# Mutations in a minibinder against mitochondrial ribosomal protein S6

The target was mitochondrial ribosomal protein S6 from Polytomella.

Target sequence: MPLYELLCLVKPLAKPEVATLMKGVGQRVLSKGGFITEVQSYGEQQLAYDIRRPFERYPSAHIFKMEFAAPTDSVAPLINDFKINEKFLRWVILKRPTYKRTIEELMEEVKAQENEEAKATQSA

Starting binder sequence: SENREILEVYEELREDFGEEAEIELGDPEVYSPDGAAFVFRIEGDEYTLEYLVLGDDEILFALNGKLPKKRFRRRR

Backbone model:
Amino acid sequence: MPLYELLCLVKPLAKPEVATLMKGVGQRVLSKGGFITEVQSYGEQQLAYDIRRPFERYPSAHIFKMEFAAPTDSVAPLINDFKINEKFLRWVILKRPTYKRTIEELMEEVKAQENEEAKATQSA
Amino acid sequence: SENREILEVYEELREDFGEEAEIELGDPEVYSPDGAAFVFRIEGDEYTLEYLVLGDDEILFALNGKLPKKRFRRRR
């Protein structure tokens, strides 16, 4: 069962309401046969940039992290929950990484990109 | 580019952890409309770097879930 990490920024709501949101995310994971391996709240944090909505700006957000294991087909419903609930301002879900690419390969990719950019600049 | 930014973070981690530290690059699958993520494994411990778009031309970085990372806002 794949491992995931979720980082969420939610509206700067009262702590009980944030806890309800966190619980709802956890319940979605559990309902799909997953389990939670870590939950961490960072509380309300001031943001370097306001998160904007049509009629409101959020200079701060409650931020929490959740690590969980779940079937791959459980991610789409969770994403939909985030999309339809305005209390979720930003979110990122990542699946456990693969270690296929080396640092040496990354350096070569950057070098190749810079060479292609240099060639494009020299084109007439 | 993202590859250039990843390499810059790697170079900072190398300075912080020393020349002999084992540092590996992880490529996670990312599900976010406004973000990206990369993972470094350093001496067996995983460190997640999250990128979150907060405005038109500014982004938030987090390392191992420690938010917020301060970024200079550019006004237009």
């Amino acid at each position: 069962m794949p491992l995931y990490e979720l980082l969420c920024l939610v509206k700067p709501l009262a702590k009980p309401e944030v806890a309800t949101l966190m619980k709802g995310v956890g319940q979605r994971v559990l309902s799909k046969g997953g389990f939670i391996t870590e939950v961490q709240s960072y509380g309300e944090q001031q943001l370097a940039y306001d998160i904007r909505r049509p009629f409101e700006r959020y200079p701060s957000a409650h931020i929490f992290k959740m690590e969980f294991a779940a079937p791959t087909d459980s991610v789409a419903p969770l994403i939909n929950d985030f999309k339809i609930n305005e209390k979720f301002l930003r979110w990122v879900i990542l699946k456990r990484p693969t270690y296929k690419r080396t640092i040496e390969e990354l350096m070569e990719e950057v070098k190749a990109q810079e060479n292609e950019e240099a060639k494009a600049t020299q084109s007439a | 580019s993202e590859n250039r930014e990843i390499l810059e973070v790697y170079e900072e981690l190398r300075e912080d952890f020393g020349e002999e530290a084992e540092i590996e690059l992880g490529d996670p699958e990312v599900y976010s409309p406004d973000g990206a993520a990369f993972v470094f494994r350093i001496e067996g411990d995983e460190y997640t770097l999250e990128y979150l778009v907060l405005g038109d031309d500014e982004i938030l970085f987090a390392l191992n879930g420690k938010l917020p990372k301060k970024r200079f806002r550019r006004r237009r």

All structures and effects on binding described here were predicted by computation, and none was measured.

## Strands and loops along the binding face

The first variant carried V53->W in the binder's third strand, and its predicted effect was positive. The starting design had no reliable placement on the target, whereas this variant settled into one, with the backbone of W53 hydrogen-bonded to target R90. That bond does not require a tryptophan, so the benefit may have been indirect. This variant became the current lead.

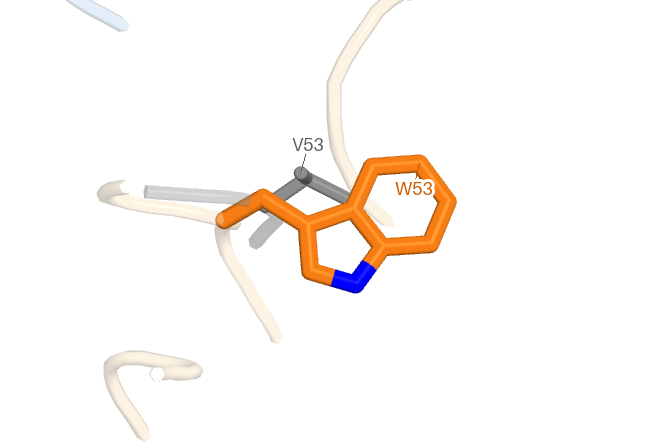
V53->W, with no target residue near enough to draw; close-ups show the old side chain in gray, the new one in orange and target residues in blue. In every panel, a dashed line is a polar contact in that particular model; the description keeps to bonds found in a majority of the models.

Y31->E and R41->Q together were predicted to impair binding severely. In the current lead, loop residue Y31 lay against target V75, I79 and I93 and shared a backbone hydrogen bond with I93, while R41, in the second strand, rested on target Y99. The variant had no dependable binding position. Glutamate is a poor match for a hydrophobic patch, and glutamine offers less reach than arginine, so either mutation could have been responsible.

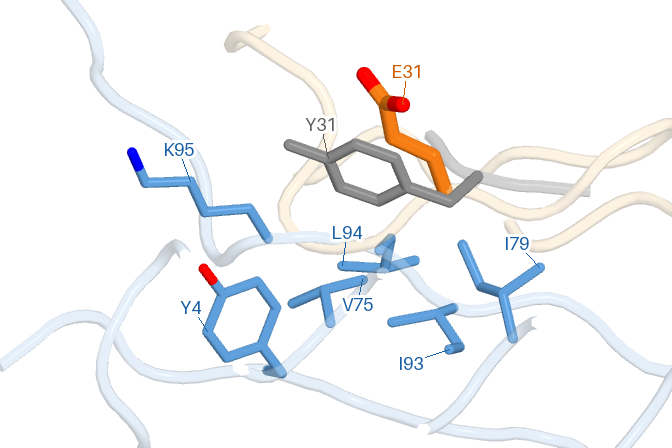
Y31->E, overlaid on the earlier design's pose, with target V75, I79 and I93.

A variant with Y10->M and L67->P ranked far lower. Y10, in the binder's first helix, had covered target I103 and M107, and loop residue L67 had touched target Y42. The modelled complex became uncertain. Methionine lacks the broad face of a ring and proline restricts the backbone, but their effects could not be separated.

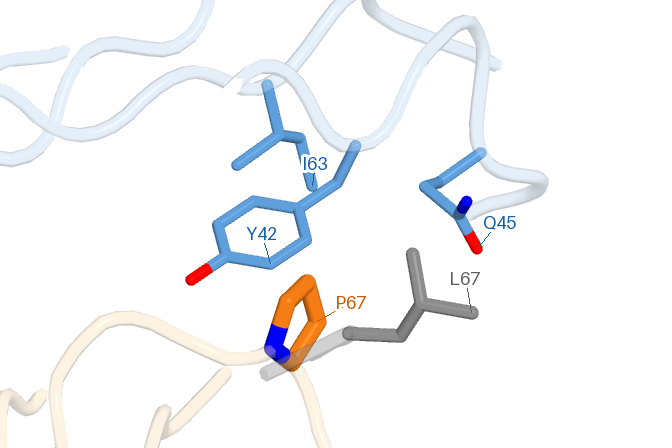
L67->P with target Y42, Q45 and I63.

The predicted effect of L25->A with L54->Y was strongly negative. L25, in the binder's first strand, had nestled against target R101, I103 and L106, and L54, in a loop, against target I51. No convincing arrangement remained. Alanine may have left a gap, or tyrosine may have been too bulky.

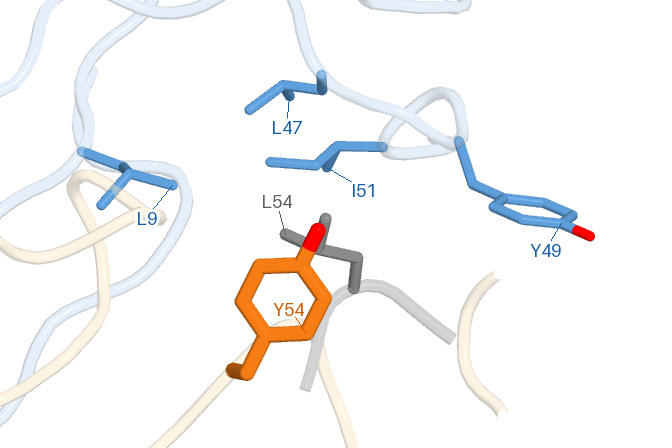
L54->Y, overlaid on the earlier design's pose, with target L9, L47, Y49 and I51.

E58->I, in the binder's fourth strand, was predicted to be harmful. The glutamate had lain against target Y49, which isoleucine only grazed, perhaps because its branched side chain reaches less far. Binder S32, D34 and A37 also lost contact with target W91, R90 and L94, respectively. Binder P28 and V30 gained packing on target T98 and L94, but binder E46 came near the like-charged target E5.

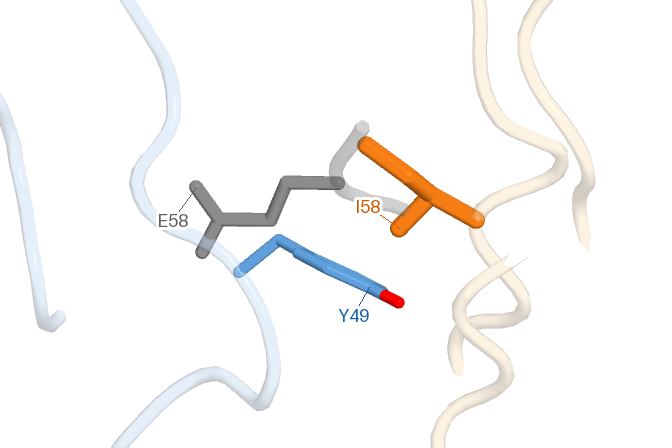
E58->I with target Y49, the old binder overlaid on the new pose.

Pairing L25->A with L52->M was predicted to be very harmful, and the binder could no longer be placed with confidence. Besides shortening L25 at target R101, I103 and L106, this variant altered a third-strand residue that had packed against target L7, W91 and V92. The recurrence of L25->A in a large loss cast suspicion on it, although it was never tested alone.

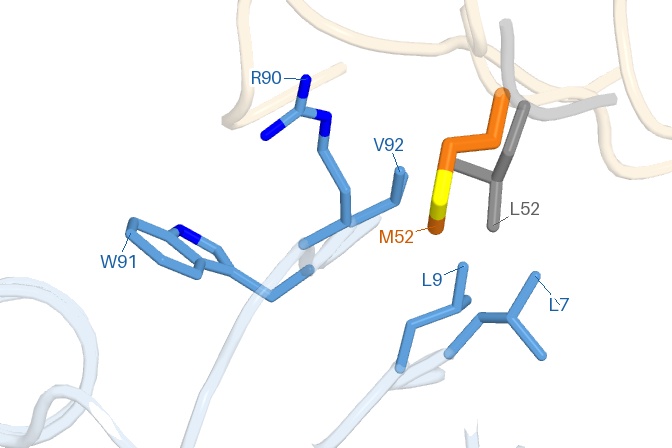
L52->M with target L7, L9, R90, W91 and V92.

With G65->Q alone, the design ranked much lower. The backbone of this binder loop residue had formed a hydrogen bond to target Y42, and the variant lacked a well-defined position on the target. Glycine permits backbone angles that other residues disfavor, so the loop may have needed that freedom, or had no room for a side chain.

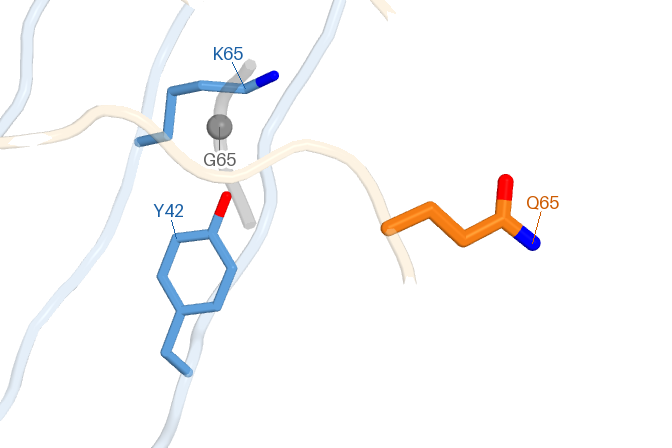
G65->Q, overlaid on the earlier design's pose, with target Y42 and K65.

## The first helix and first strand

N3->I, in the binder's first helix, was predicted to impair binding greatly. N3 had hydrogen-bonded to target R101 while lying against target L106, and without it the placement became unreliable. Isoleucine can supply packing but no side-chain hydrogen bond, which suggested that this position needed a polar group.

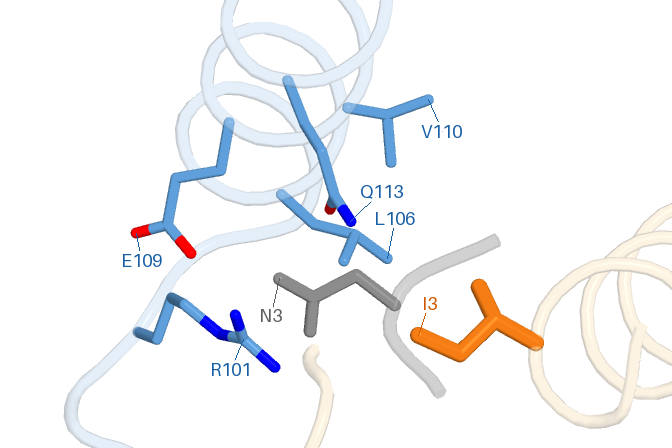
N3->I, overlaid on the earlier design's pose, with target R101, L106, E109, V110 and Q113.

The combination of L7->I, L25->Y and G26->D had a large negative predicted effect. Binder L7 had fitted against L106, M107 and V110 of a target helix, with binder L25 alongside on R101, I103 and L106. Binder G26 had shared a backbone hydrogen bond with target T98. The variant yielded no trustworthy complex. Altered branching, a bulky ring or a new charge could each have disturbed this region.

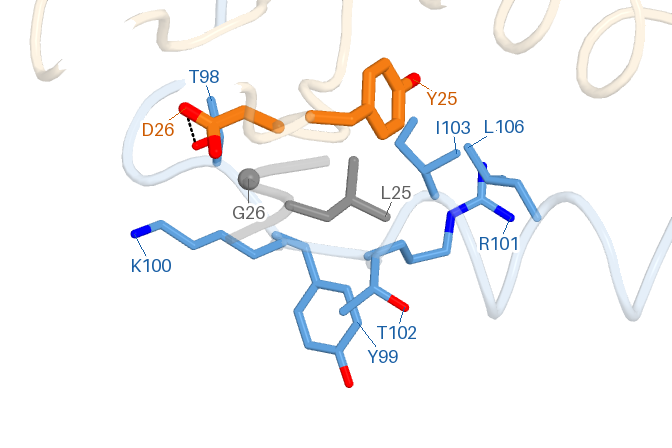
L25->Y and G26->D with target T98, Y99, R101, I103 and L106.

## The loops and the hydrophobic center

The variant bearing A62->Y, K66->E and L67->F ranked lower. In the fourth strand, Y62 packed on target L7, which alanine had hardly reached. In the following loop, E66 lost the backbone hydrogen bond that K66 had made to target Y42, and F67 moved from that tyrosine to target Q45 and I63. Binder P68 left target I63, and R71 replaced binder K70 against target A48. The added aromatic packing apparently did not make up for the rearranged loop.

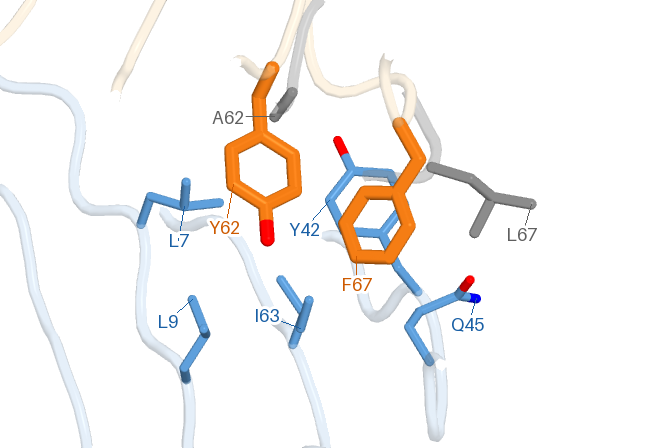
L67->F and A62->Y with target L7, L9, Y42, Q45 and I63.

P28->V, D57->E and K66->E, all in binder loops, were together predicted to improve binding. Position 28 moved from target L94 to P97, and neighboring binder D27 gained a backbone hydrogen bond with target T98, possibly because removing proline freed the loop. The longer E57 reached target Y49, where D57 had made no lasting contact, while binder E58 let go of it. E66 again gave up the bond to target Y42, so that bond appeared dispensable. Binder L52 and F61 gained packing on target L9 and L7, respectively, as binder A37 and E50 lost theirs on L94 and V92. No single mutation could be credited, and all three passed into the current lead.

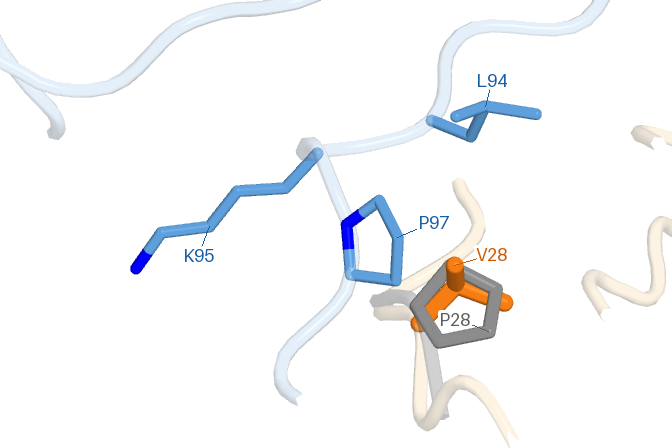
P28->V with target L94, K95 and P97.

Adding V28->N and G44->S was predicted to be helpful. The binder shifted on the target, and N28 only skimmed target L94 through P97, where valine had packed on P97. Position 44, in the second strand, had no persistent contact before or after. Binder E57 gained a salt bridge with target R90, and L52 regained packing on target L7. Binder L25 withdrew from target R101 and L106, and S32 lost its hydrogen bond to target W91. The mutated residues' own contacts did not explain the gain, which may have come from the shift. Both mutations were kept.

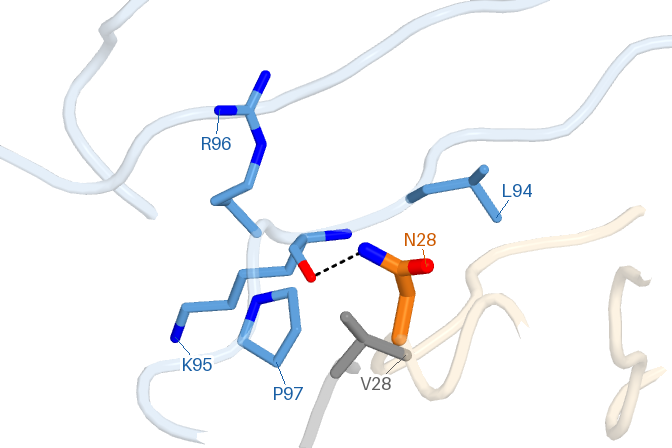
V28->N with target L94, K95, R96 and P97.

L52->M, now on its own, ranked higher than the current lead and replaced it. Leucine had touched target L7 and V92, and methionine kept both while also reaching L9. Its longer, flexible side chain probably suited this hydrophobic surface of the target's sheet. Binder V39 gained packing on target V92, N28 took over from E29 a backbone hydrogen bond with target K95, and E50 moved away from the like-charged target E5. The result pointed further toward L25->A as the cause of the earlier pair's loss, although the surrounding sequence had since changed.

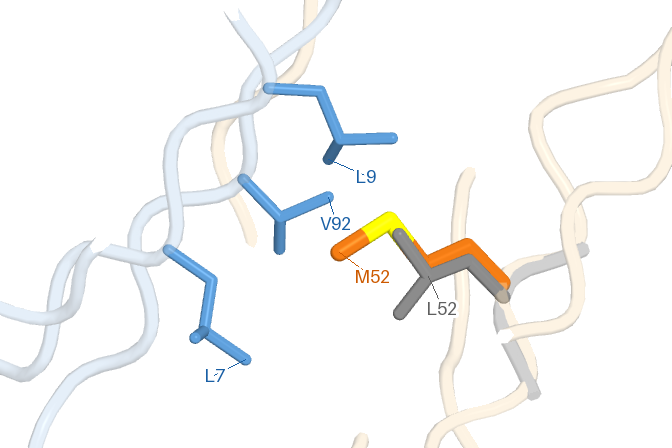
L52->M with target L7, L9 and V92.

## The rim of the interface

N3->D with L54->F was predicted to be harmless but no real advance, so neither was retained. Binder N3 had hydrogen-bonded to target R101 and E109. D3 formed a salt bridge with R101 and a hydrogen bond to target Q113 and stayed against L106, but it placed a negative charge beside E109, so attraction and repulsion may have cancelled. F54 only brushed target R90 and W91, where leucine had packed on R90, and binder I59 gained contact with target I51.

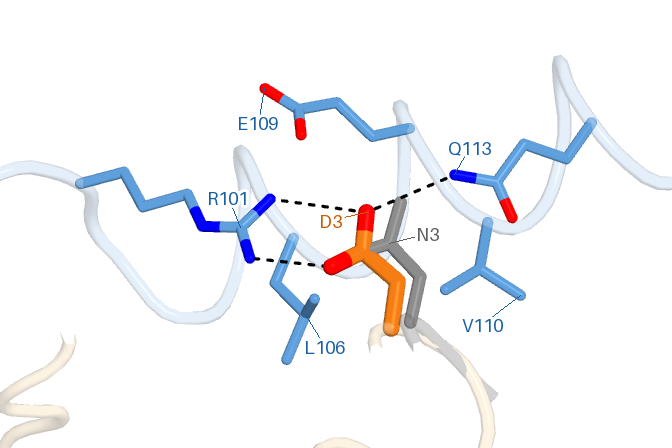
N3->D with target R101, L106, E109, V110 and Q113.

The predicted effect of the loop mutation E29->L was neutral, and the current lead stayed in place. Glutamate had packed on target K95 and formed a salt bridge with it, whereas leucine lay on target L94. Binder D27 and N28 gained backbone contacts with target K100 and T98, respectively. However, binder V30 left target L94, and Y31 lost its packing on target V75 and its backbone bond with I93. The loop seemed to have traded one set of contacts for a comparable one.

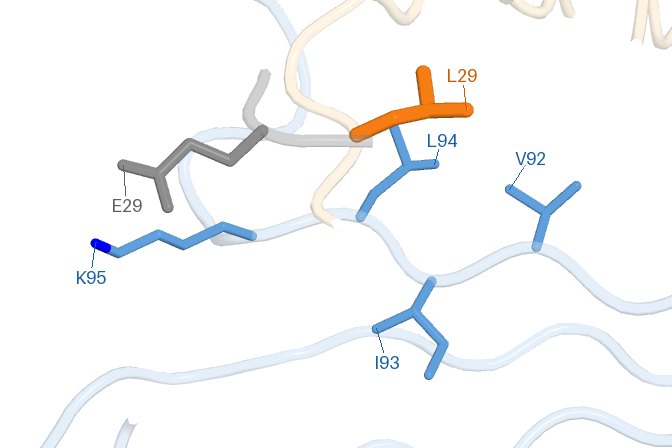
E29->L with target V92, I93, L94 and K95.

G26->L combined with L54->F was predicted to impair binding and was not adopted. L26 packed on target L94, which glycine had scarcely touched, and F54 rested on target R90 as leucine had. Binder E24 gained a salt bridge with target K100, and D27 a hydrogen bond to the backbone of R101. Binder N28, however, moved onto target L94, losing its hydrogen bonds to the K95 and P97 backbone and its packing on K100. Because L54->F had appeared in a neutral variant, G26->L was the likelier cause, though it was not isolated.

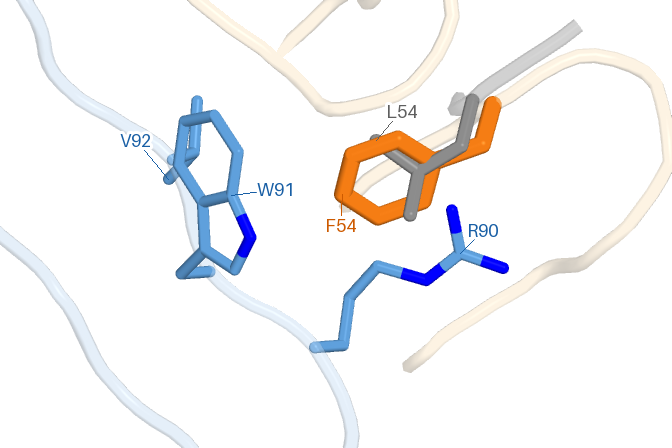
L54->F with target R90, W91 and V92.

## The interface as a whole

The best design was the lead obtained with L52->M alone, and it differed from the start by P28->N, G44->S, L52->M, V53->W, D57->E and K66->E. It ranked far higher than the starting design, and its interface was predicted with confidence.

Final binder sequence: SENREILEVYEELREDFGEEAEIELGDNEVYSPDGAAFVFRIESDEYTLEYMWLGDEEILFALNGELPKKRFRRRR

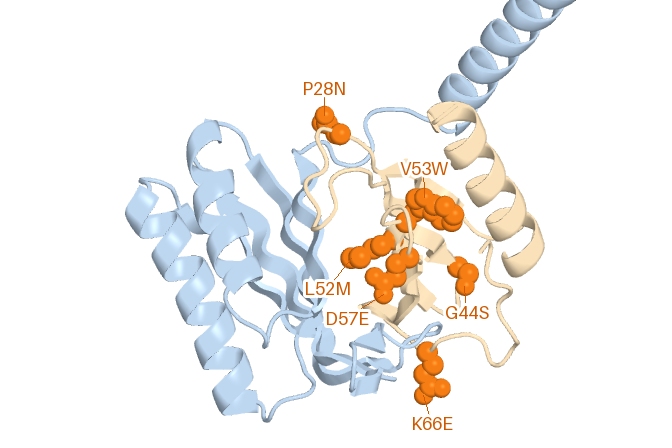
The final complex, with the target in pale blue, the binder in pale orange and the side chains that differ from the start as orange spheres.

The predictions favored hydrophobic side chains across the center of this interface. Binder M52 covered target L7, L9 and V92, with V39 on target V92 and L94 and F61 on target L9, L47 and I63. Aromatic Y31 lay on target V75, I79 and I93, while binder I6, L7 and Y10 lined the target helix spanning I103 to V110. Tryptophan was favored at binder position 53, although its side chain had no evident partner.

Around this center, the predictions favored polar residues matched to nearby target groups. Binder position 3 suited a small hydrogen-bonding side chain beside target R101, and N28 bonded to the target backbone at K95 and P97. Salt bridges joined binder E57 to target R90, D27 to R101, R41 to E5 and R4 to E117. Binder E58 lay against target Y49, and the neighboring L60 shared a backbone bond with target A48.

The clearest things to avoid were isoleucine at binder positions 3 and 58 and glutamine in place of G65. Evidence from combined mutations also argued, less firmly, for keeping Y10, L25, G26, Y31, R41 and L67. Larger hydrophobic side chains at the rim brought no predicted gain when they came with the loss of existing loop contacts.